# Sequence variants of a helical minibinder against a DUF1878 family protein

The target is a DUF1878 family protein from Bacillus. Its binding site poses a mixed chemical problem: a greasy strip runs beside acidic, basic and amide side chains, so a binder must bury hydrophobic surface without stranding polar groups. All structures and binding effects described here are model predictions, not experimental findings.

Target sequence: MNLNGEKQEVFDLGIELYEFYAAEELKNTDPFFAAARMKLYKSVLALAVNHDDLNEEEMTKIESLEDYEKILSTLPNNHLARRYYQGFQNVTPIIKSCVMADFRVSMQQFWSLIEKVLEKDSD

Starting binder, 94 residues: MLTEEQKELIEEFKEFAELFKDIDPELYKLLMEAVELMEKHPESAEIFKADFGAILSNKDEVPNLSPKEKKALIKALKRILKRAIKKAEELANQ

Modelled complex:
């Protein structure tokens, strides 16, 4: 599934905001972990842009990667959130496990940025 | 006082720590600090299990990592472990 023009602009803004607000962390984080974290962020952003029914409460209940995978499993196989998530799944498992140790903090940070993107779009 | 699950987690941490003893003594020391905290304050085991359960399940990958991957892993482990130790110490001091 491809994003339409309006959703693509929102998605691109979400990427730009992530890069802006995470700039210091990206410079200080090992490239392998930064890349893995970005792949997970893209998946979450694609979900939020394309899934009007998800709300803040449902997102904050995602406490583990297993919880996130359950949500993805309800989506069509060609959904962009699933496609970006495949990139994350291909990361070396022990490295992926370290990203998972930060999962709740990462999801809170991701959602904070996505809310800003969605608010600006609705304005 | 320690449950069987808690004893198993502590032994897994000790085994994991040995992988780094000659590679990065600081990481070894941090892992053994976590062991001491779990032995003295078993309630802290859930903190370490939450952060390290999946990591420990993949410990056999460590010898096969490239030098760059291993360096990156060590840096990430120190960060995660320092955070977990701080949480465990705060819990113990309630």
């Amino acid at each position: 599934m491809n994003l339409n023009g309006e959703k693509q602009e929102v998605f691109d803004l979400g990427i730009e905001l992530y890069e802006f607000y995470a700039a210091e962390e990206l410079k200080n984080t090992d490239p392998f972990f930064a890349a893995a974290r970005m792949k997970l962020y893209k998946s979450v952003l694609a979900l939020a842009v394309n899934h009007d029914d998800l709300n803040e409460e449902e997102m904050t209940k995602i406490e583990s990667l297993e919880d996130y995978e359950k949500i993805l499993s309800t989506l069509p196989n060609n959904h962009l959130a699933r496609r970006y998530y495949q990139g994350f799944q291909n990361v070396t498992p022990i490295i992926k496990s370290c990203v998972m140790a930060d999962f709740r903090v990462s999801m809170q940070q991701f959602w904070s940025l996505i809310e800003k993107v969605l608010e600006k779009d609705s304005d | 006082m320690l449950t069987e699950e808690q004893k198993e987690l502590i032994e897994e941490f000790k085994e994991f720590a040995e992988l780094f003893k000659d590679i990065d003594p600081e990481l070894y020391k941090l892992l053994m600090e976590a062991v001491e905290l779990m032995e003295k304050h078993p309630e802290s085991a859930e903190i370490f299990k939450a952060d390290f359960g999946a990591i420990l399940s993949n410990k056999d990958e460590v010898p096969n990592l490239s030098p760059k991957e291993k360096k990156a892993l060590i840096k990430a482990l120190k960060r995660i472990l320092k955070r977990a130790i701080k949480k465990a110490e705060e819990l113990a001091n309630q």

On the target, I94, I95, C98 and F33 form the greasy part of the site, while E25, D102, R104, Q108 and Q109 supply much of its polar rim. The binder meets them mainly through its helices 3 and 4. In the starting model, the binder's L73, L77 and I80 cover the hydrophobic strip, N58 and E61 sit by P93 and I94, and R79 pairs with D102.

## 1. D51T + A54D + E69L

Three mutations enter together. On helix 3, D51 only grazes the target's A101, and A54 makes a backbone hydrogen bond to S97. On helix 4, E69 lies against I95. For binding to the target, D51T + A54D + E69L is predicted to be beneficial, and all three mutations pass into the parent. L69 now covers both F32 and I95, D54 keeps the backbone bond to S97, and T51 makes slight contact with A101, R104 and V105. Leucine probably suits the greasy surface at I95 better than a charged glutamate, though the three effects are not separated.

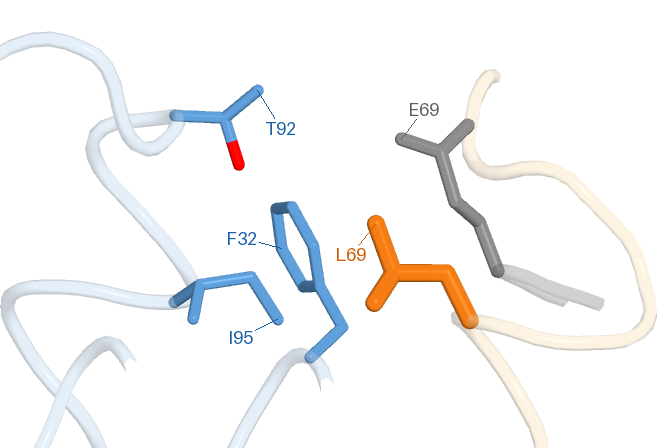
Close-up of E69L, with the old side chain in gray, the new one in orange and the target's F32, T92 and I95 in blue. In every panel, a dashed line is a polar contact in that particular model; some don't hold up in repeat predictions, and the text doesn't count them.

## 2. N58K + L73R

Binder residue N58, on helix 3, rests on the target's P93 and I94 and hydrogen-bonds to S97. L73, on helix 4, is buried against I94, I95 and C98. The N58K + L73R variant is dropped; it is predicted to bind the target far worse. The model finds no reliable placement for either new side chain. A likely reason is that L73R brings a positive charge to a hydrophobic surface, but N58K may contribute as well.

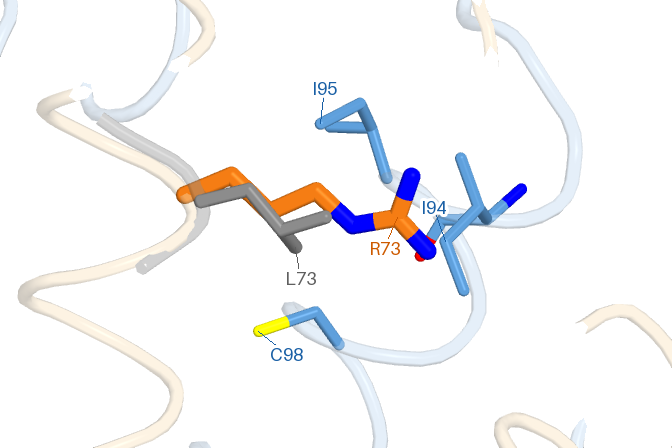
Close-up of L73R, laid onto the earlier design's pose, with the target's I94, I95 and C98.

## 3. A50P + I55V

Both mutations lie on helix 3. A50 makes a backbone hydrogen bond to the target's R104, and I55 touches S97 and C98. Variant A50P + I55V, scored against the target, shows a predicted gain in affinity and becomes the new parent. P50 retains the bond to R104, while the smaller V55 keeps S97 and gives up C98. Elsewhere, T51 settles on A101 and K87 hydrogen-bonds to the backbone of V105. These shifts are modest and do not clearly explain the gain.

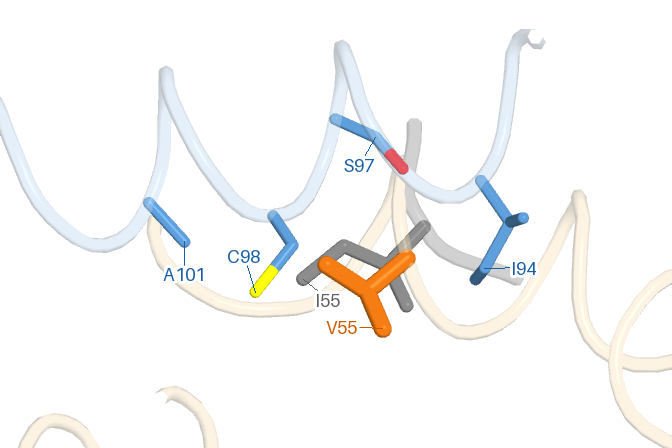
Close-up of I55V, with the target's I94, S97, C98 and A101.

## 4. L73M + L77H + K87R

All three positions are on helix 4. L73 now reaches the target's F33, I94, I95 and C98; L77 covers C98; K87 touches V105 and hydrogen-bonds to its backbone. Next to the parent, the L73M + L77H + K87R variant is predicted to bind the target far worse, so the parent stands. None of the new side chains has a dependable modelled position. Replacing a leucine with the more polar histidine at 77 probably suits the surface at C98 poorly, but the share of each mutation is unknown.

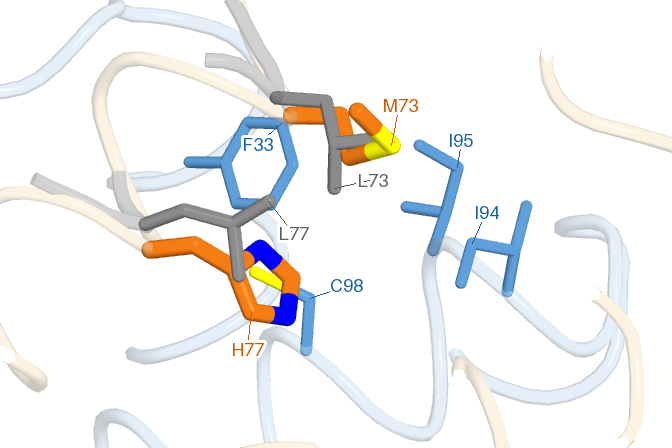
Close-up of L73M and L77H, laid onto the earlier design's pose, with the target's F33, I94, I95 and C98.

## 5. K59D + I80F

K59, on helix 3, makes only marginal contact with the target's I94. I80, on helix 4, nestles among C98, A101, D102 and V105. For binding to the target, K59D + I80F is predicted to be strongly harmful, and neither mutation is kept. The model cannot place D59 or F80 with confidence. Phenylalanine is larger than isoleucine and may not fit the space at 80, although K59D also changes the charge nearby.

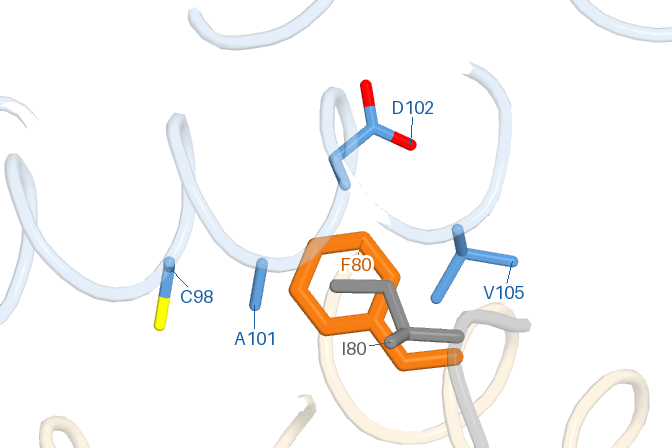
Close-up of I80F, with the target's C98, A101, D102 and V105.

## 6. R83H + A84L

These neighbors sit on helix 4. R83 forms a salt bridge with the target's E25 and lies on V105, which A84 barely reaches. The R83H + A84L variant brings no predicted gain or loss in binding, and the parent is retained. H83 stays on V105 but gives up the salt bridge, while L84 makes fuller contact with V105. Around them, L65 gains I95 and R79 a hydrogen bond to S106; I80 loses C98, and K87 its bond to the V105 backbone. The lost charge pairing and the added hydrophobic contact may roughly offset each other.

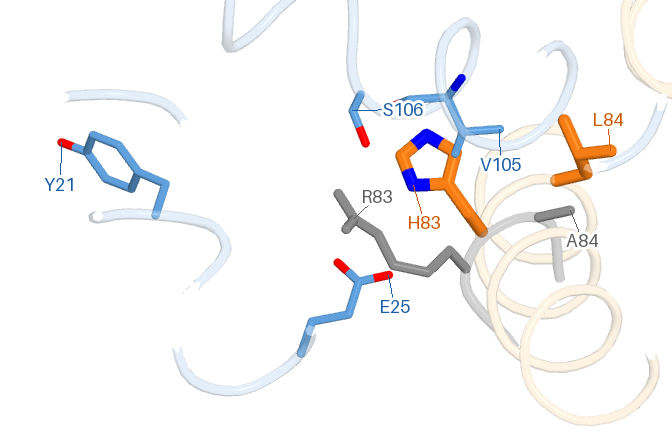
Close-up of R83H and A84L, with the target's Y21, E25, V105 and S106.

## 7. E46P + R83H + A84L

The previous pair returns with E46P, a helix 3 mutation at a residue that has no steady contact with the target. R83 and A84 start from the same contacts as before. Variant E46P + R83H + A84L, scored against the target, shows a predicted gain in affinity; all three mutations join the parent. H83 now meets V105 and Q109 and hydrogen-bonds to Q108 and Q109, while L84 grazes V105 and Q108. L65 gains I95, but L73 loses F33, I80 loses C98, and K87 loses its bond to the V105 backbone. Since the pair alone is level, the improvement points to E46P in this setting. Proline may help by restricting the backbone, an effect that contacts cannot confirm.

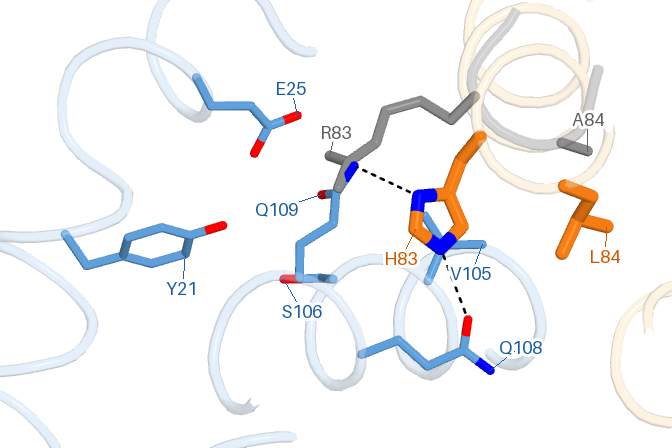
Close-up of R83H and A84L in the variant with E46P, with the target's Y21, E25, V105, S106, Q108 and Q109.

## 8. N58D + L65M + L69I

N58 lies on the target's P93 and I94 and hydrogen-bonds to the backbone of P93. L65, in the loop before helix 4, covers I94 and I95; L69 covers F32 and I95. Next to the parent, the N58D + L65M + L69I variant is predicted to bind the target far worse, and it is set aside. No new side chain has a trustworthy placement. N58D trades a neutral amide for a negative charge, which may disturb the polar contact there, but the two hydrophobic swaps could matter equally.

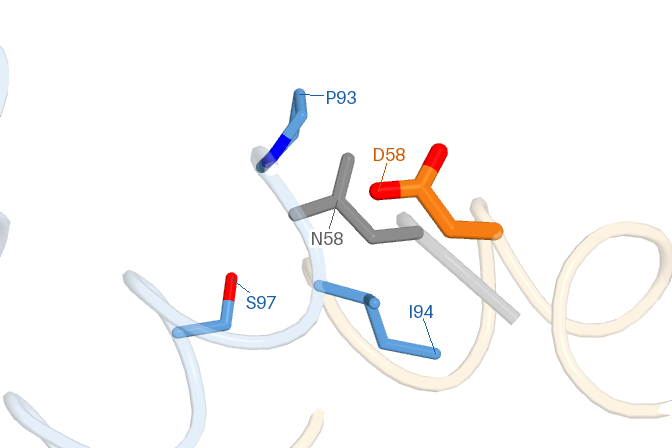
Close-up of N58D, with the target's P93, I94 and S97.

## 9. T51A + P67K + L84A

T51 touches the target's A101, P67 at the start of helix 4 has no steady contact, and L84 skims V105 and Q108. For binding to the target, T51A + P67K + L84A is predicted to be strongly harmful; the parent is unchanged. A51 still meets A101, A84 rests on V105, and K67 remains clear of the target. R79 gains a hydrogen bond to T29, and K87 one to the V105 backbone. Against this, L65 loses I95, I80 loses A101, and H83 loses its bond to Q108. The contacts do not account for so large a drop.

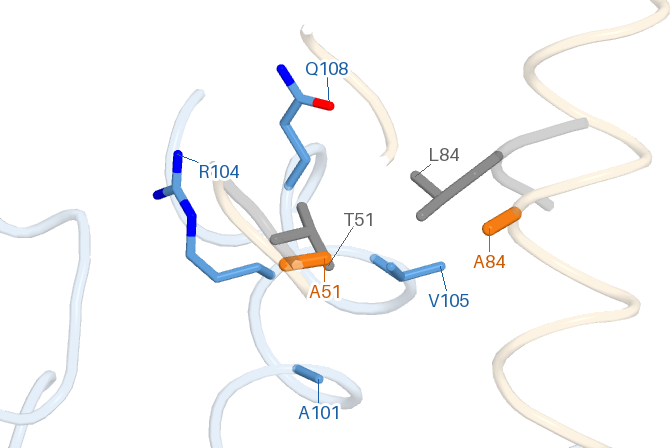
Close-up of T51A and L84A, with the target's A101, R104, V105 and Q108.

## 10. D54E + L65F + I80M

D54 sits near the target's E66, which carries the same charge. L65 covers I94 and I95, and I80 covers A101, D102 and V105. The D54E + L65F + I80M variant is dropped; it is predicted to bind the target far worse. None of the three replacements is placed reliably. The greater bulk of phenylalanine at 65 may be hard to accommodate, but nothing here separates it from the other two changes.

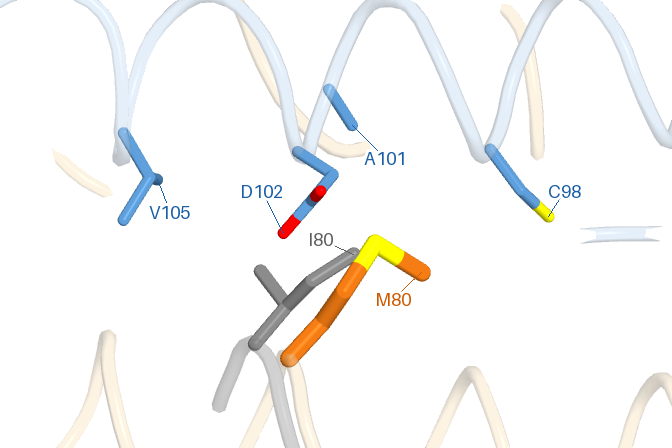
Close-up of I80M, with the target's C98, A101, D102 and V105.

## 11. V55L + L69E + H83K

V55 rests on the target's S97, and L69 on F32 and I95. H83 touches V105 and Q109 and hydrogen-bonds to Q108 and Q109. Variant V55L + L69E + H83K, scored against the target, shows a predicted loss in affinity, and the parent stays. L55 adds C98, E69 scarcely meets I95, and K83 gains a salt bridge with E25 while losing both glutamines. D54 hydrogen-bonds to the backbone of the target's L65, and L73 gains I95; N58 loses its bond to the P93 backbone, and K87 its bond to Q108. The charge on E69 is probably a poor match for hydrophobic I95, though its share of the loss is uncertain.

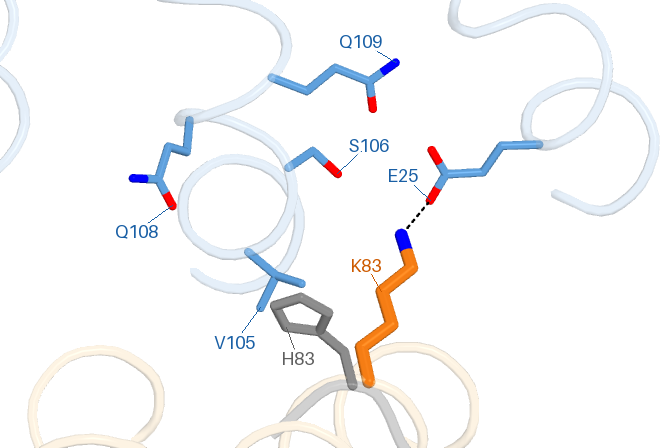
Close-up of H83K, with the target's E25, V105, S106, Q108 and Q109.

## 12. S57K + E89K

S57 on helix 3 and E89 on helix 4 both lack steady contact with the target. Next to the parent, the S57K + E89K variant is predicted to bind the target better, and both mutations are carried forward. The new lysines make no steady contact either. Elsewhere, D54 regains its backbone hydrogen bond to S97 and L73 gains I95, while N58 loses its bond to the P93 backbone and L69 its firm hold on I95. The target has more acidic than basic residues, so added positive charge may help at longer range.

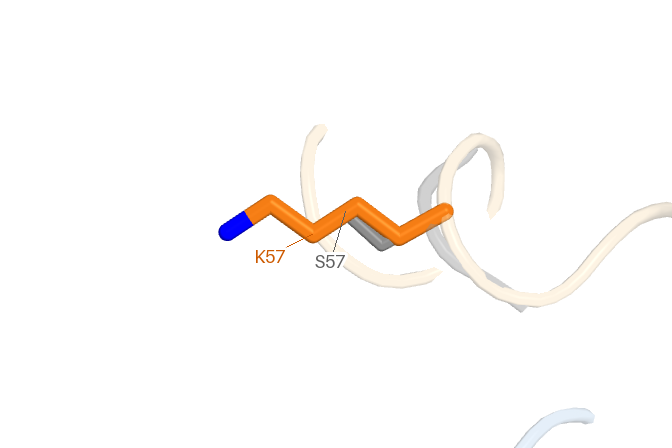
Close-up of S57K, with no target residue close enough to be drawn.

## 13. P25K + N64E

P25 on helix 2 and N64 at the end of helix 3 have no steady contact with the target. For binding to the target, P25K + N64E is predicted to be inconsequential, and the parent remains. Neither new side chain reaches the target. V55 gains C98 and N58 bonds to the P93 backbone, but the hydrogen bonds from D54 and N58 to S97 disappear, as does L73's contact with I95. One mutation adds a positive charge and the other a negative one, so any long-range effects may cancel.

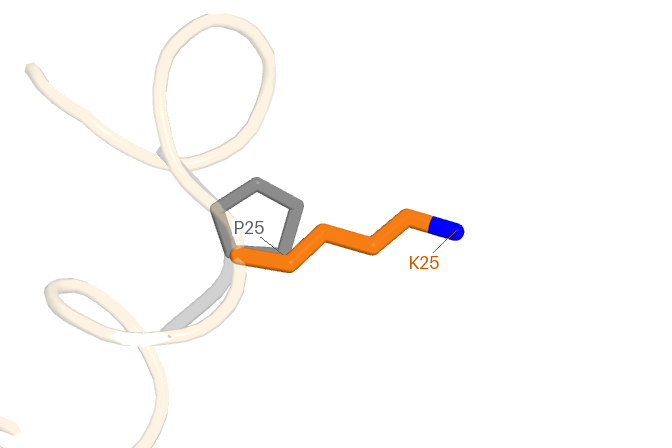
Close-up of P25K, with no target residue close enough to be drawn.

## 14. D54Y + L77N + I80M

D54 makes a backbone hydrogen bond to the target's S97, L77 covers C98, and I80 lies on A101, D102 and V105. The D54Y + L77N + I80M variant is dropped; it is predicted to bind the target worse. Y54 keeps the backbone bond and adds E63 and S64, M80 holds the same three residues as I80, and N77 hardly meets C98. V55 gains C98 and R79 bonds to S106 instead of Q109; L73 exchanges I95 for I94, and H83 loses contact with Q108. Polar asparagine is probably a weaker partner for C98 than leucine, but the combination leaves this unproven.

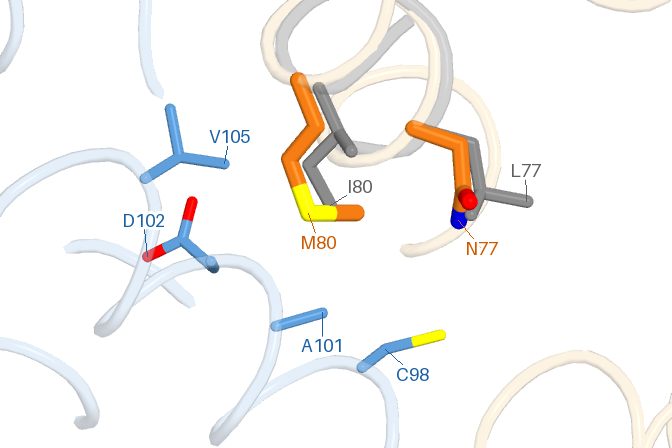
Close-up of I80M and L77N, with the target's C98, A101, D102 and V105.

## 15. D54L + V62L

D54 again offers its backbone hydrogen bond to the target's S97, and V62, also on helix 3, rests on I94. Variant D54L + V62L, scored against the target, shows a predicted loss in affinity, and the parent is kept. L54 lies on S64 without the bond to S97, and L62 has no steady contact. N58 regains its bond to the P93 backbone, while L73 loses I95. The missing polar and hydrophobic contacts may together explain the loss.

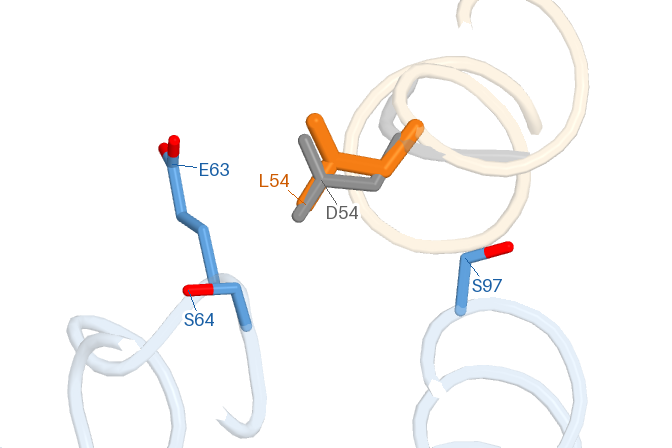
Close-up of D54L, with the target's E63, S64 and S97.

## 16. E61R + L77I

E61, on helix 3, lies against the target's P93 and I94 and hydrogen-bonds to the backbone of I94. L77 covers C98. Next to the parent, the E61R + L77I variant is predicted to bind the target far worse, so neither mutation is adopted. R61 touches only I94 and no longer makes the hydrogen bond, and I77 barely brushes C98. L73 also loses I95, R79 its bond to Q109, and H83 its contact with Q108. Losing the polar contact at 61 is a plausible cause, but L77I cannot be excluded.

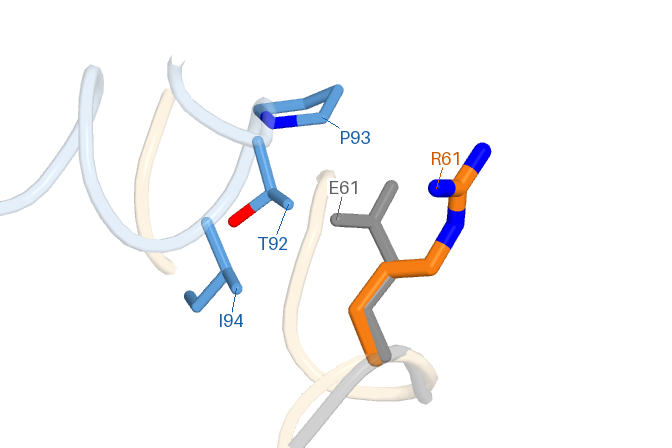
Close-up of E61R, with the target's T92, P93 and I94.

## 17. L65E + L69M + L73E

L65 covers the target's I94 and I95, L69 makes light contact with I95, and L73 lies on I95 and C98. For binding to the target, L65E + L69M + L73E is predicted to be strongly harmful, and the parent is unchanged. The model gives no reliable position for any of the three side chains. Two negative charges beside hydrophobic residues are the likeliest problem, with the effect of L69M unresolved.

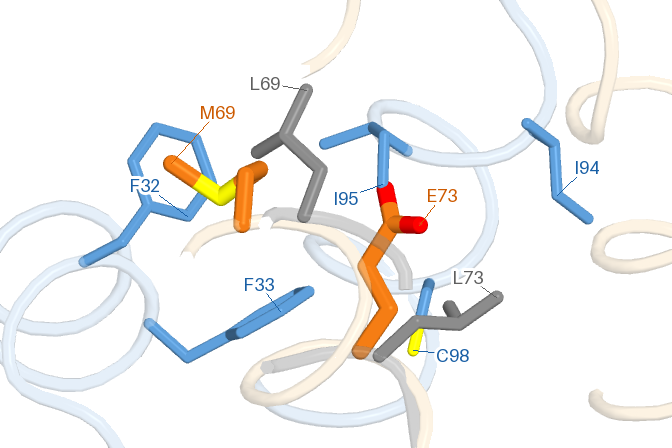
Close-up of L73E and L69M, laid onto the earlier design's pose, with the target's F32, F33, I94, I95 and C98.

## The resulting design

The best design overall is the S57K + E89K variant, which also carries E46P, A50P, D51T, A54D, I55V, E69L, R83H and A84L. It is predicted to bind far better than the starting binder.

Final binder sequence: MLTEEQKELIEEFKEFAELFKDIDPELYKLLMEAVELMEKHPESAPIFKPTFGDVLKNKDEVPNLSPKLKKALIKALKRILKHLIKKAKELANQ

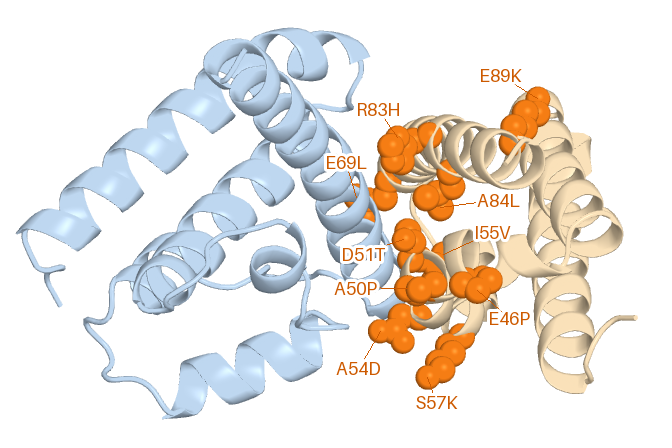
The whole final complex, with the target in pale blue, the binder in pale orange and the side chains that differ from the start as orange spheres.

## What this target wants from a binder

The predictions favor a hydrophobic core on the binder at L65, L73, L77 and I80, facing the target's I94, I95, C98, A101 and V105. Every replacement tried at these positions appears in a losing variant, including methionine, phenylalanine and isoleucine, so shape may matter as well as greasiness. Each came with other mutations, however. Leucine at 69 also looks preferable to glutamate, with the same caution.

Around that core, the predictions favor N58 and E61 beside P93 and I94, where both can combine packing with hydrogen bonds. Charged replacements at 58 and arginine at 61 are best avoided. Valine at 55 and aspartate at 54 belong to improved variants, but their separate value is unknown. R79 supplies charge pairing with E25 and D102, while H83 can engage Q108 and Q109.

Away from the contacts, E46P and the added lysines at 57 and 89 suggest that backbone restraint and overall charge deserve attention too. What to avoid most is charge or strong polarity against the I94, I95 and C98 strip.